Student: Which surface does this nanobody cover on its target, a BED-type domain-containing protein from Dreissena polymorpha?

Target: MKFLPVGYNTQDLEKQAKNKWRWQWLSECDSKGMKWTDWLKKIDVCGVAYCTFCGKTINYKSNGKKALKLHCEDGNHQKIANVVKTNSVSSILAI

Starting nanobody: QVQLVESGGGVVQAGGSLRLSCAASGSDSEIPLMAWYRQAPGNVRRLVAAIVILGGYTNYEDSVRGRFTISRDNAENTVSLQMNSLKPEDTAIYYCNVFYRRQGSSSILDSWGQGTQVTVSS

The two are predicted to dock like this:
């Protein structure tokens, strides 16, 4: 698995994907202000991205950006995002 | 289940340095995040530093920023906390914490070390 640098030309890699990778997706923020670029990476696999917070792939072939948004809002993702973004006492108690 | 082995605590004079280490071992699990927490007597356990293992994203408590560095060591699934310019206020029990995901699961679980004492004297 290899992380692609921002702006890499993915045209050949993604030619078989129903929903193609868009670098503009990295500009999104979740409802708590965490930027997608902080956890979301494009890898050298067609229709697949990687979440560095959860240590897992996200397949966006069928649902595109929606798959990334659903992953971002998932409780497991948010549990890790809360640790890496905040020093709050509530994060300690939730664990 | 992931098991943690902590080392590197001790007693040091103010202005000194210590390096804490935490090695994670266990069955087929992905470990996306490792962290250090600390707990002073009579206080709640608070985050000190966290590192996302792949990609290296880090977070620090404001009071330690610029003095402490969390890093992944060359050893697999091992992280260190380099603590420089130590102050008496840094005196606490330091706990290693990991978030992990078992192979085939979507659930994120956590595990804690036993803690290591850091004492900073004037």
């Amino acid at each position: 698995m290899k992380f692609l640098p921002v702006g890499y030309n993915t045209q050949d890699l993604e030619k078989q994907a129903k929903n193609k990778w868009r670098w503009q997706w990295l500009s999104e923020c979740d409802s708590k202000g965490m930027k997608w670029t902080d956890w979301l990476k494009k890898i050298d696999v067609c229709g697949v991205a990687y979440c560095t917070f959860c240590g897992k792939t996200i397949n966006y072939k069928s649902n595109g950006k929606k798959a990334l948004k659903l992953h971002c809002e998932d409780g497991n993702h948010q549990k890790i995002a809360n640790v890496v973004k905040t020093n709050s006492v509530s994060s300690i108690l939730a664990i | 289940q992931v098991q943690l082995v902590e080392s590197g605590g001790g007693v040091v004079q103010a202005g000194g340095s210590l390096r804490l280490s935490c090695a994670a071992s266990g069955s087929d699990s992905e470990i996306p995040l490792m962290a250090w927490y600390r707990q002073a007597p009579g206080n709640v356990r608070r985050l000190v530093a966290a590192i996302v293992i792949l990609g290296g994203y880090t977070n620090y408590e404001d009071s330690v920023r610029g003095r402490f560095t969390i890093s992944r060591d060359n050893a697999e699934n091992t992280v260190s906390l380099q603590m420089n310019s130590l102050k008496p206020e840094d005196t606490a029990i330091y706990y290693c914490n990991v978030f992990y995901r078992r192979q085939g699961s979507s659930s994120i679980l956590d595990s804690w070390g036993q803690g290591t004492q850091v004492t900073v004297s004037s």

Tutor: It covers a helical face bearing target N76, K79, I80, V83 and V84, and the neighbouring loop from T52 to C54. Numbering runs sequentially along each chain, without an antibody scheme. All structures and binding outcomes here are computed predictions, not measurements.

Student: What does I108A+D110V do to the nanobody?

Tutor: In CDR3, I108 rests against target N76, K79 and I80, with backbone hydrogen bonds to the first two; D110 has no steady contact. The modelled interface deteriorates sharply, leaving no reliable pose. Alanine probably leaves a hydrophobic gap, though D110V may contribute.

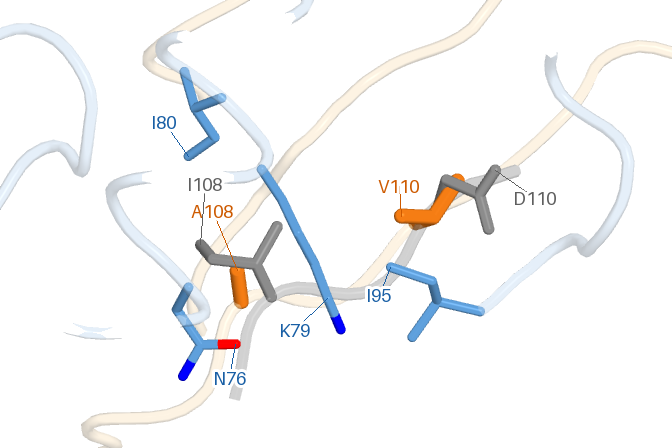
I108A+D110V near target N76, K79 and I80, with old side chains gray, new ones orange and target residues blue. The close-ups each come from a single predicted structure, whose polar contacts are dashed; some don't hold up in repeat predictions, and the text doesn't count them.

Student: And N59D+S106P?

Tutor: Binder N59, in CDR2, hydrogen-bonds to the backbone of target V83 and V84, while the S106 backbone bonds to target N76. This candidate ranks far worse and has no trustworthy placement. Aspartate's side chain and proline's backbone both lack a hydrogen-bond donor, so either could be responsible.

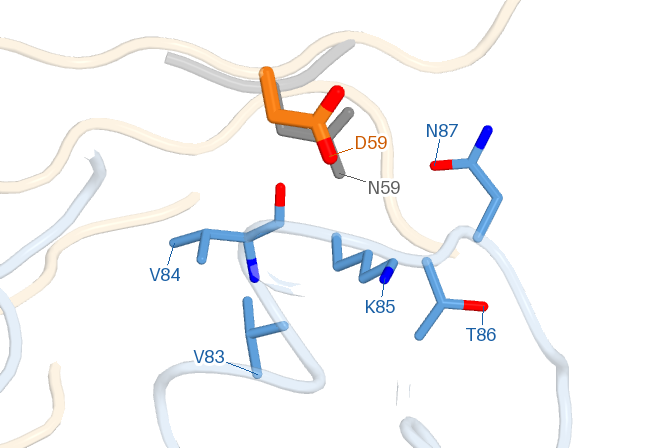
N59D, overlaid on the incumbent's pose, beside target V83 and V84.

Student: How about E30N+V52M?

Tutor: Binder E30 grazes target G55, and binder V52 lies against target T52 and F53. Predicted affinity is much lower, with the binding mode uncertain. Methionine may be too long here, but it isn't tested alone.

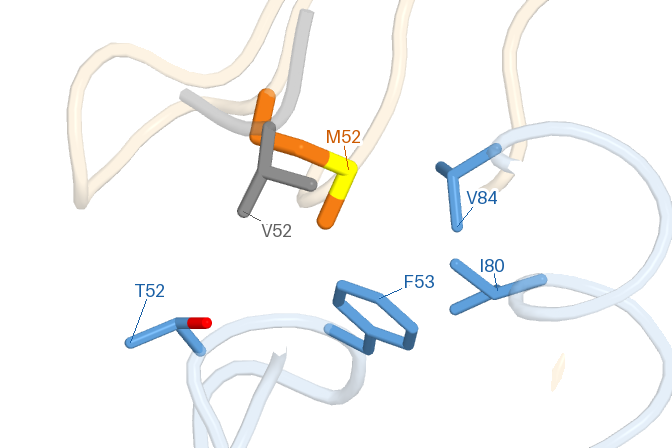
V52M beside target T52 and F53.

Student: What happens with Y57N+N59H?

Tutor: Binder Y57 covers target D38 and V84, next to N59's backbone bonds. The predicted effect is negative. N57 only brushes D38, and H59 trades those bonds for one from its own backbone to target N87. New contacts there apparently don't repay the losses.

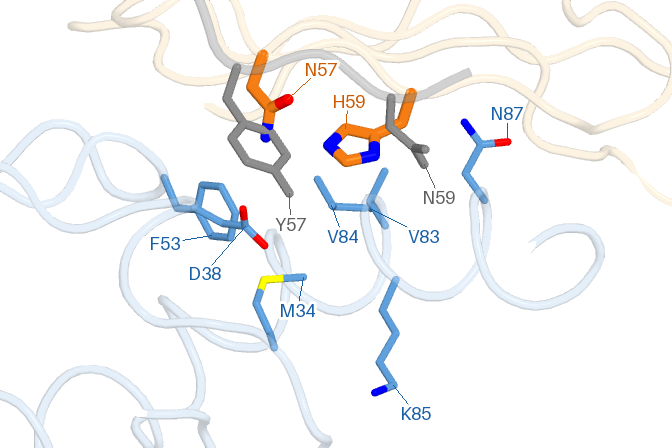
Y57N+N59H among target D38, V83, V84 and N87.

Student: And N59E alone?

Tutor: It replaces the amide that bonds to target V83 and V84. The candidate is a far poorer predicted binder, with no dependable pose. This isolates position 59: the backbone carbonyls there probably want a precisely placed donor, which glutamate cannot supply.

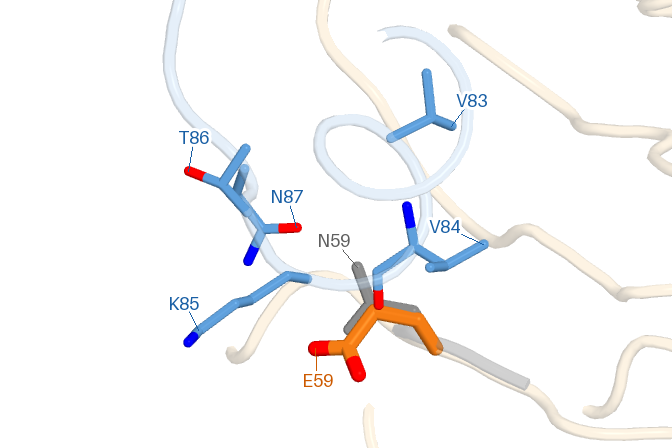
N59E, overlaid on the incumbent's pose, near target V83 to N87.

Student: What about N59E+S106L?

Tutor: This also changes the serine whose backbone meets target N76. It ranks far worse than the incumbent, again without a credible pose. N59E does that by itself, so we learn little about leucine.

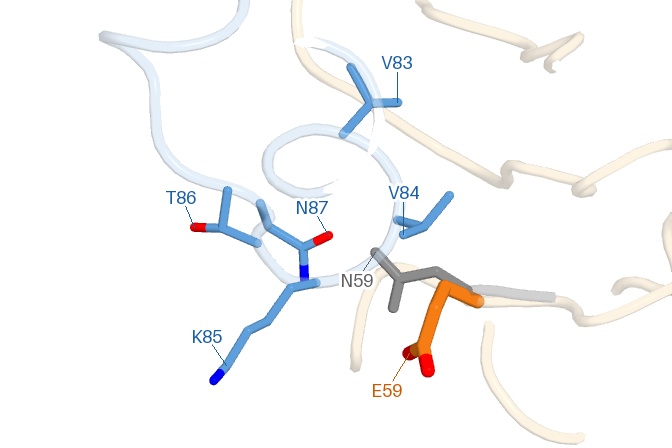
N59E, overlaid on the incumbent's pose, facing target V83, V84 and K85.

Student: How does V52M+N59W fare?

Tutor: The valine touches target T52 and F53, and the asparagine holds the helix's end. The predicted effect is strongly negative, and no convincing complex emerges. Both replacements are bulkier and may crowd the interface.

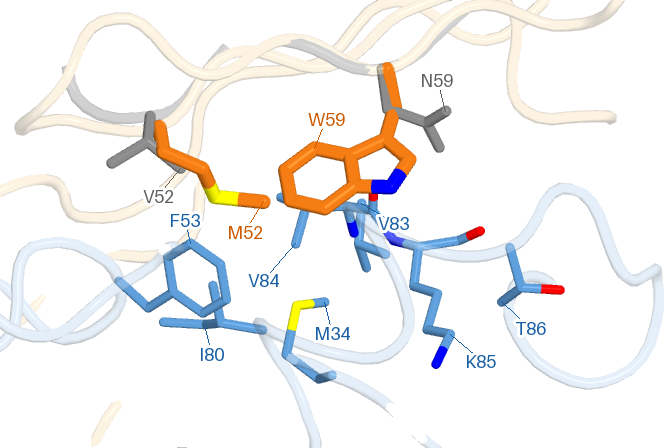
V52M+N59W, overlaid on the incumbent's pose, near target F53, V83 and V84.

Student: And F99Y+S106D?

Tutor: Binder F99 lies across target K79, I80 and V83; S106 offers just its backbone bond to N76. The modelled interface improves, making this the incumbent. Y99 keeps I80 and V83, while D106 keeps the bond and adds a salt bridge to target K56. That charge pairing plausibly helps, though the two mutations can't be separated.

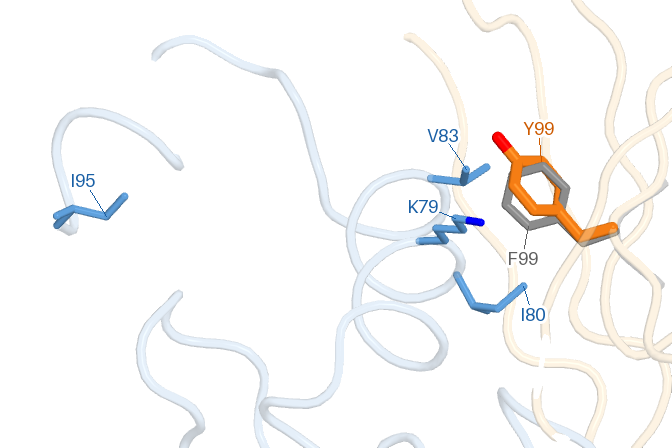
F99Y beside target K79, I80 and V83.

Student: What does L33K+I108Y do from there?

Tutor: Binder L33, in CDR1, now touches target I80, V83 and V84, and I108 also meets I80. Predicted affinity is much lower, and the pose is unresolved. Lysine would put charge on a greasy patch, and tyrosine may not fit isoleucine's space.

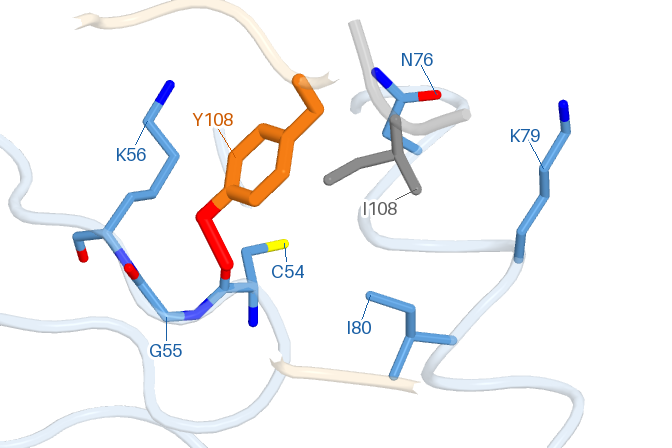
I108Y among target C54, N76, K79 and I80.

Student: And L33I+Y99N?

Tutor: Both old side chains contact target I80 and V83. The candidate ranks far worse. The pose shifts, neither replacement reaches V83, and binder N59 loses its bond to that residue. Uncovering V83 is a likely cost.

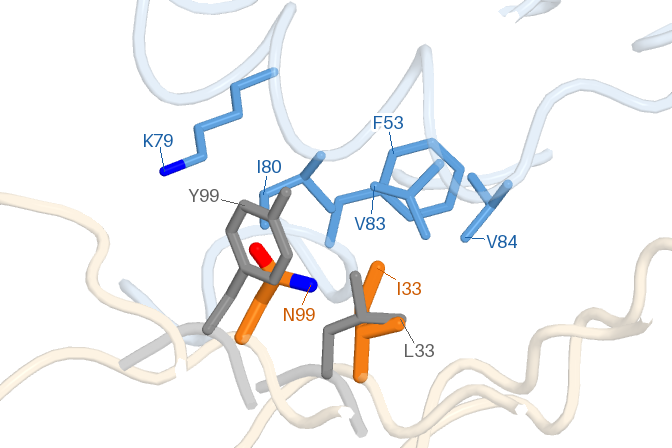
L33I+Y99N facing target I80, V83 and V84.

Student: What about P32F?

Tutor: Binder P32 sits against target F53 and C54. The result is a poorer predicted binder. F32 additionally reaches target I80, but the K56 salt bridge goes, as do the bonds from binder N59 to V83 and I108 to N76. The large ring may push its neighbours out of position.

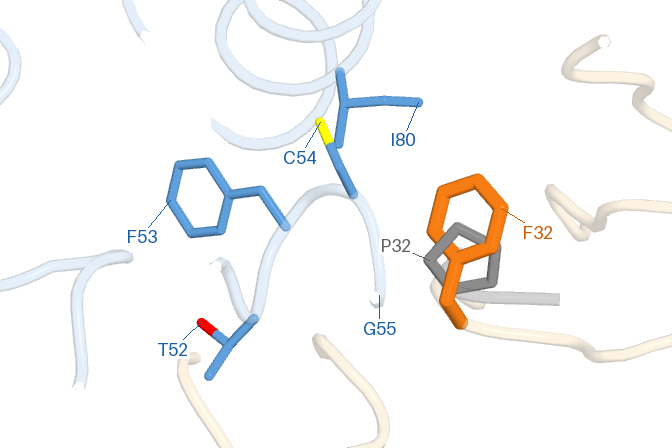
P32F near target F53, C54 and I80.

Student: How does E30D+L33V compare?

Tutor: Binder E30 skims target G55, and L33 spans target I80, V83 and V84. The modelled interface deteriorates. D30 remains marginal, while V33 misses V83 and binder N59's bond there disappears. The shorter valine is the likelier cause.

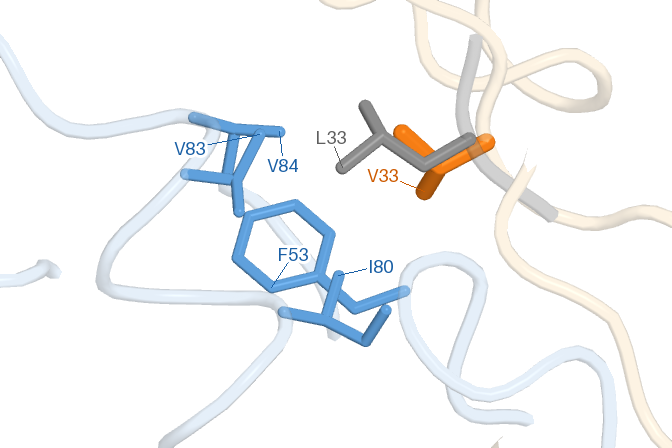
L33V beside target I80, V83 and V84.

Student: And P32L?

Tutor: It replaces the same proline beside target F53 and C54. Predicted affinity is higher, and this becomes the incumbent. L32 touches only C54, but binder L54 gains target T52, and Y57 gains F53 and a hydrogen bond to D38, while two other packing contacts lapse. Leucine may let the loops resettle without phenylalanine's crowding; its own contact doesn't explain the gain.

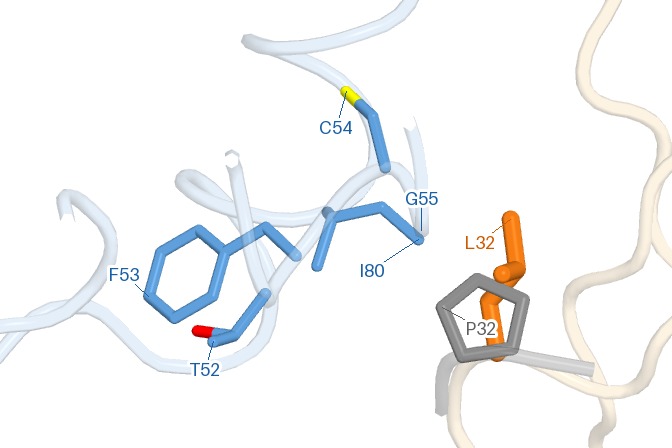
P32L beside target F53 and C54.

Student: What does L33V do by itself?

Tutor: L33 currently rests on target I80 and V83. The predicted effect is negative. V33 swaps V83 for V84, and binder Y57's bond to D38 is lost, despite new framework contacts with target S88 and S90. As with isoleucine, a beta-branched side chain seems unable to cover V83.

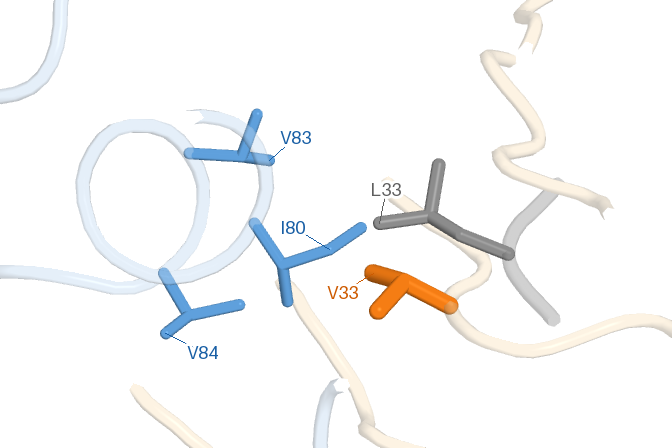
L33V against target I80, V83 and V84.

Student: And V52I+L54N?

Tutor: Binder V52 touches target F53, and binder L54 touches target F3, Y50 and T52. The ranking is essentially unchanged, so the incumbent stays. I52 adds V84 and N54 hydrogen-bonds to Y50, but the F3 contact, the K56 salt bridge and binder Y99's contact with K79 go. Gains and losses may cancel.

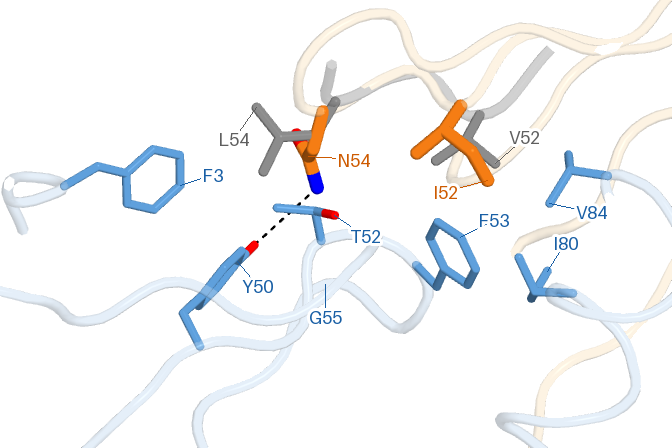
V52I+L54N near target Y50, T52, F53 and V84.

Student: What about G55S+Y57L?

Tutor: Binder G55 has no steady partner; Y57 bonds to target D38 and lies against it, F53 and V84. This is a better predicted binder and the new incumbent. S55 meets target T52, and L57 keeps all three contacts without the hydrogen bond. Packing appears to matter more than that bond, though neither mutation is isolated.

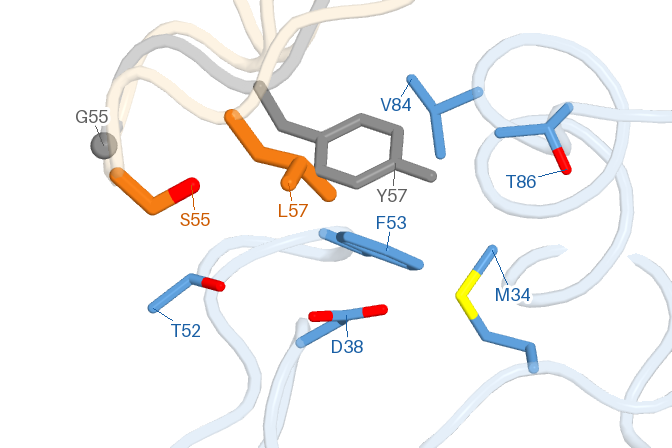
G55S+Y57L among target D38, T52, F53 and V84.

Student: And L54V+D106T?

Tutor: Binder L54 contacts target Y50 and T52, and D106 pairs with target K56. Predicted affinity stays about level, and the incumbent remains. V54 exchanges Y50 for F3; T106 keeps the backbone bond to N76 without the salt bridge. That bridge therefore seems dispensable, unless valine compensates.

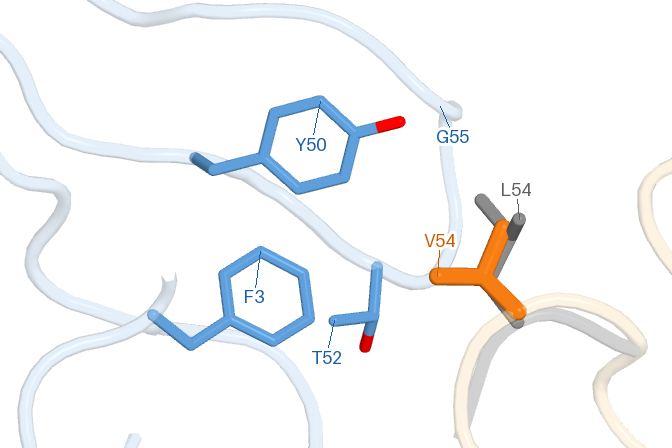
L54V near target F3, Y50 and T52.

Student: Which design comes out best overall?

Tutor: The one carrying P32L+G55S+Y57L+F99Y+S106D. It ranks far better than the start, with a confidently predicted interface.

Final nanobody: QVQLVESGGGVVQAGGSLRLSCAASGSDSEILLMAWYRQAPGNVRRLVAAIVILSGLTNYEDSVRGRFTISRDNAENTVSLQMNSLKPEDTAIYYCNVYYRRQGSDSILDSWGQGTQVTVSS

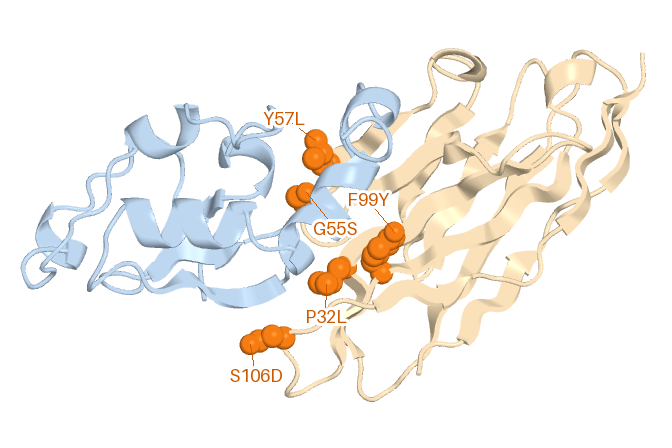
The final complex, with the target pale blue, the binder pale orange and side chains that differ from the start as orange spheres.

Student: So what does this target want from a binder?

Tutor: The predictions favor hydrophobic cover over target I80 and V83, from binder L33 and an aromatic at 99, with I108 against the same helix. They favor asparagine at binder 59 to bond to the backbone at the helix's end, and CDR3 backbone bonds to target N76 and K79.

Around the target loop, they favor leucine at binder 32 against C54, a compact hydrophobe at binder 52 against F53, and the S55 and L57 pair over T52, F53 and V84. Binder R101 bonds to that loop's backbone but is never varied. Binder positions 54 and 106 look more forgiving, although aspartate at 106 complements target K56.

The clearest things to avoid are glutamate at binder 59, valine at 33 and phenylalanine at 32. Other replacements at 33 or 59, any at 108, methionine at 52 and asparagine at 57 or 99 also look unfavorable, though that evidence comes only from paired mutations.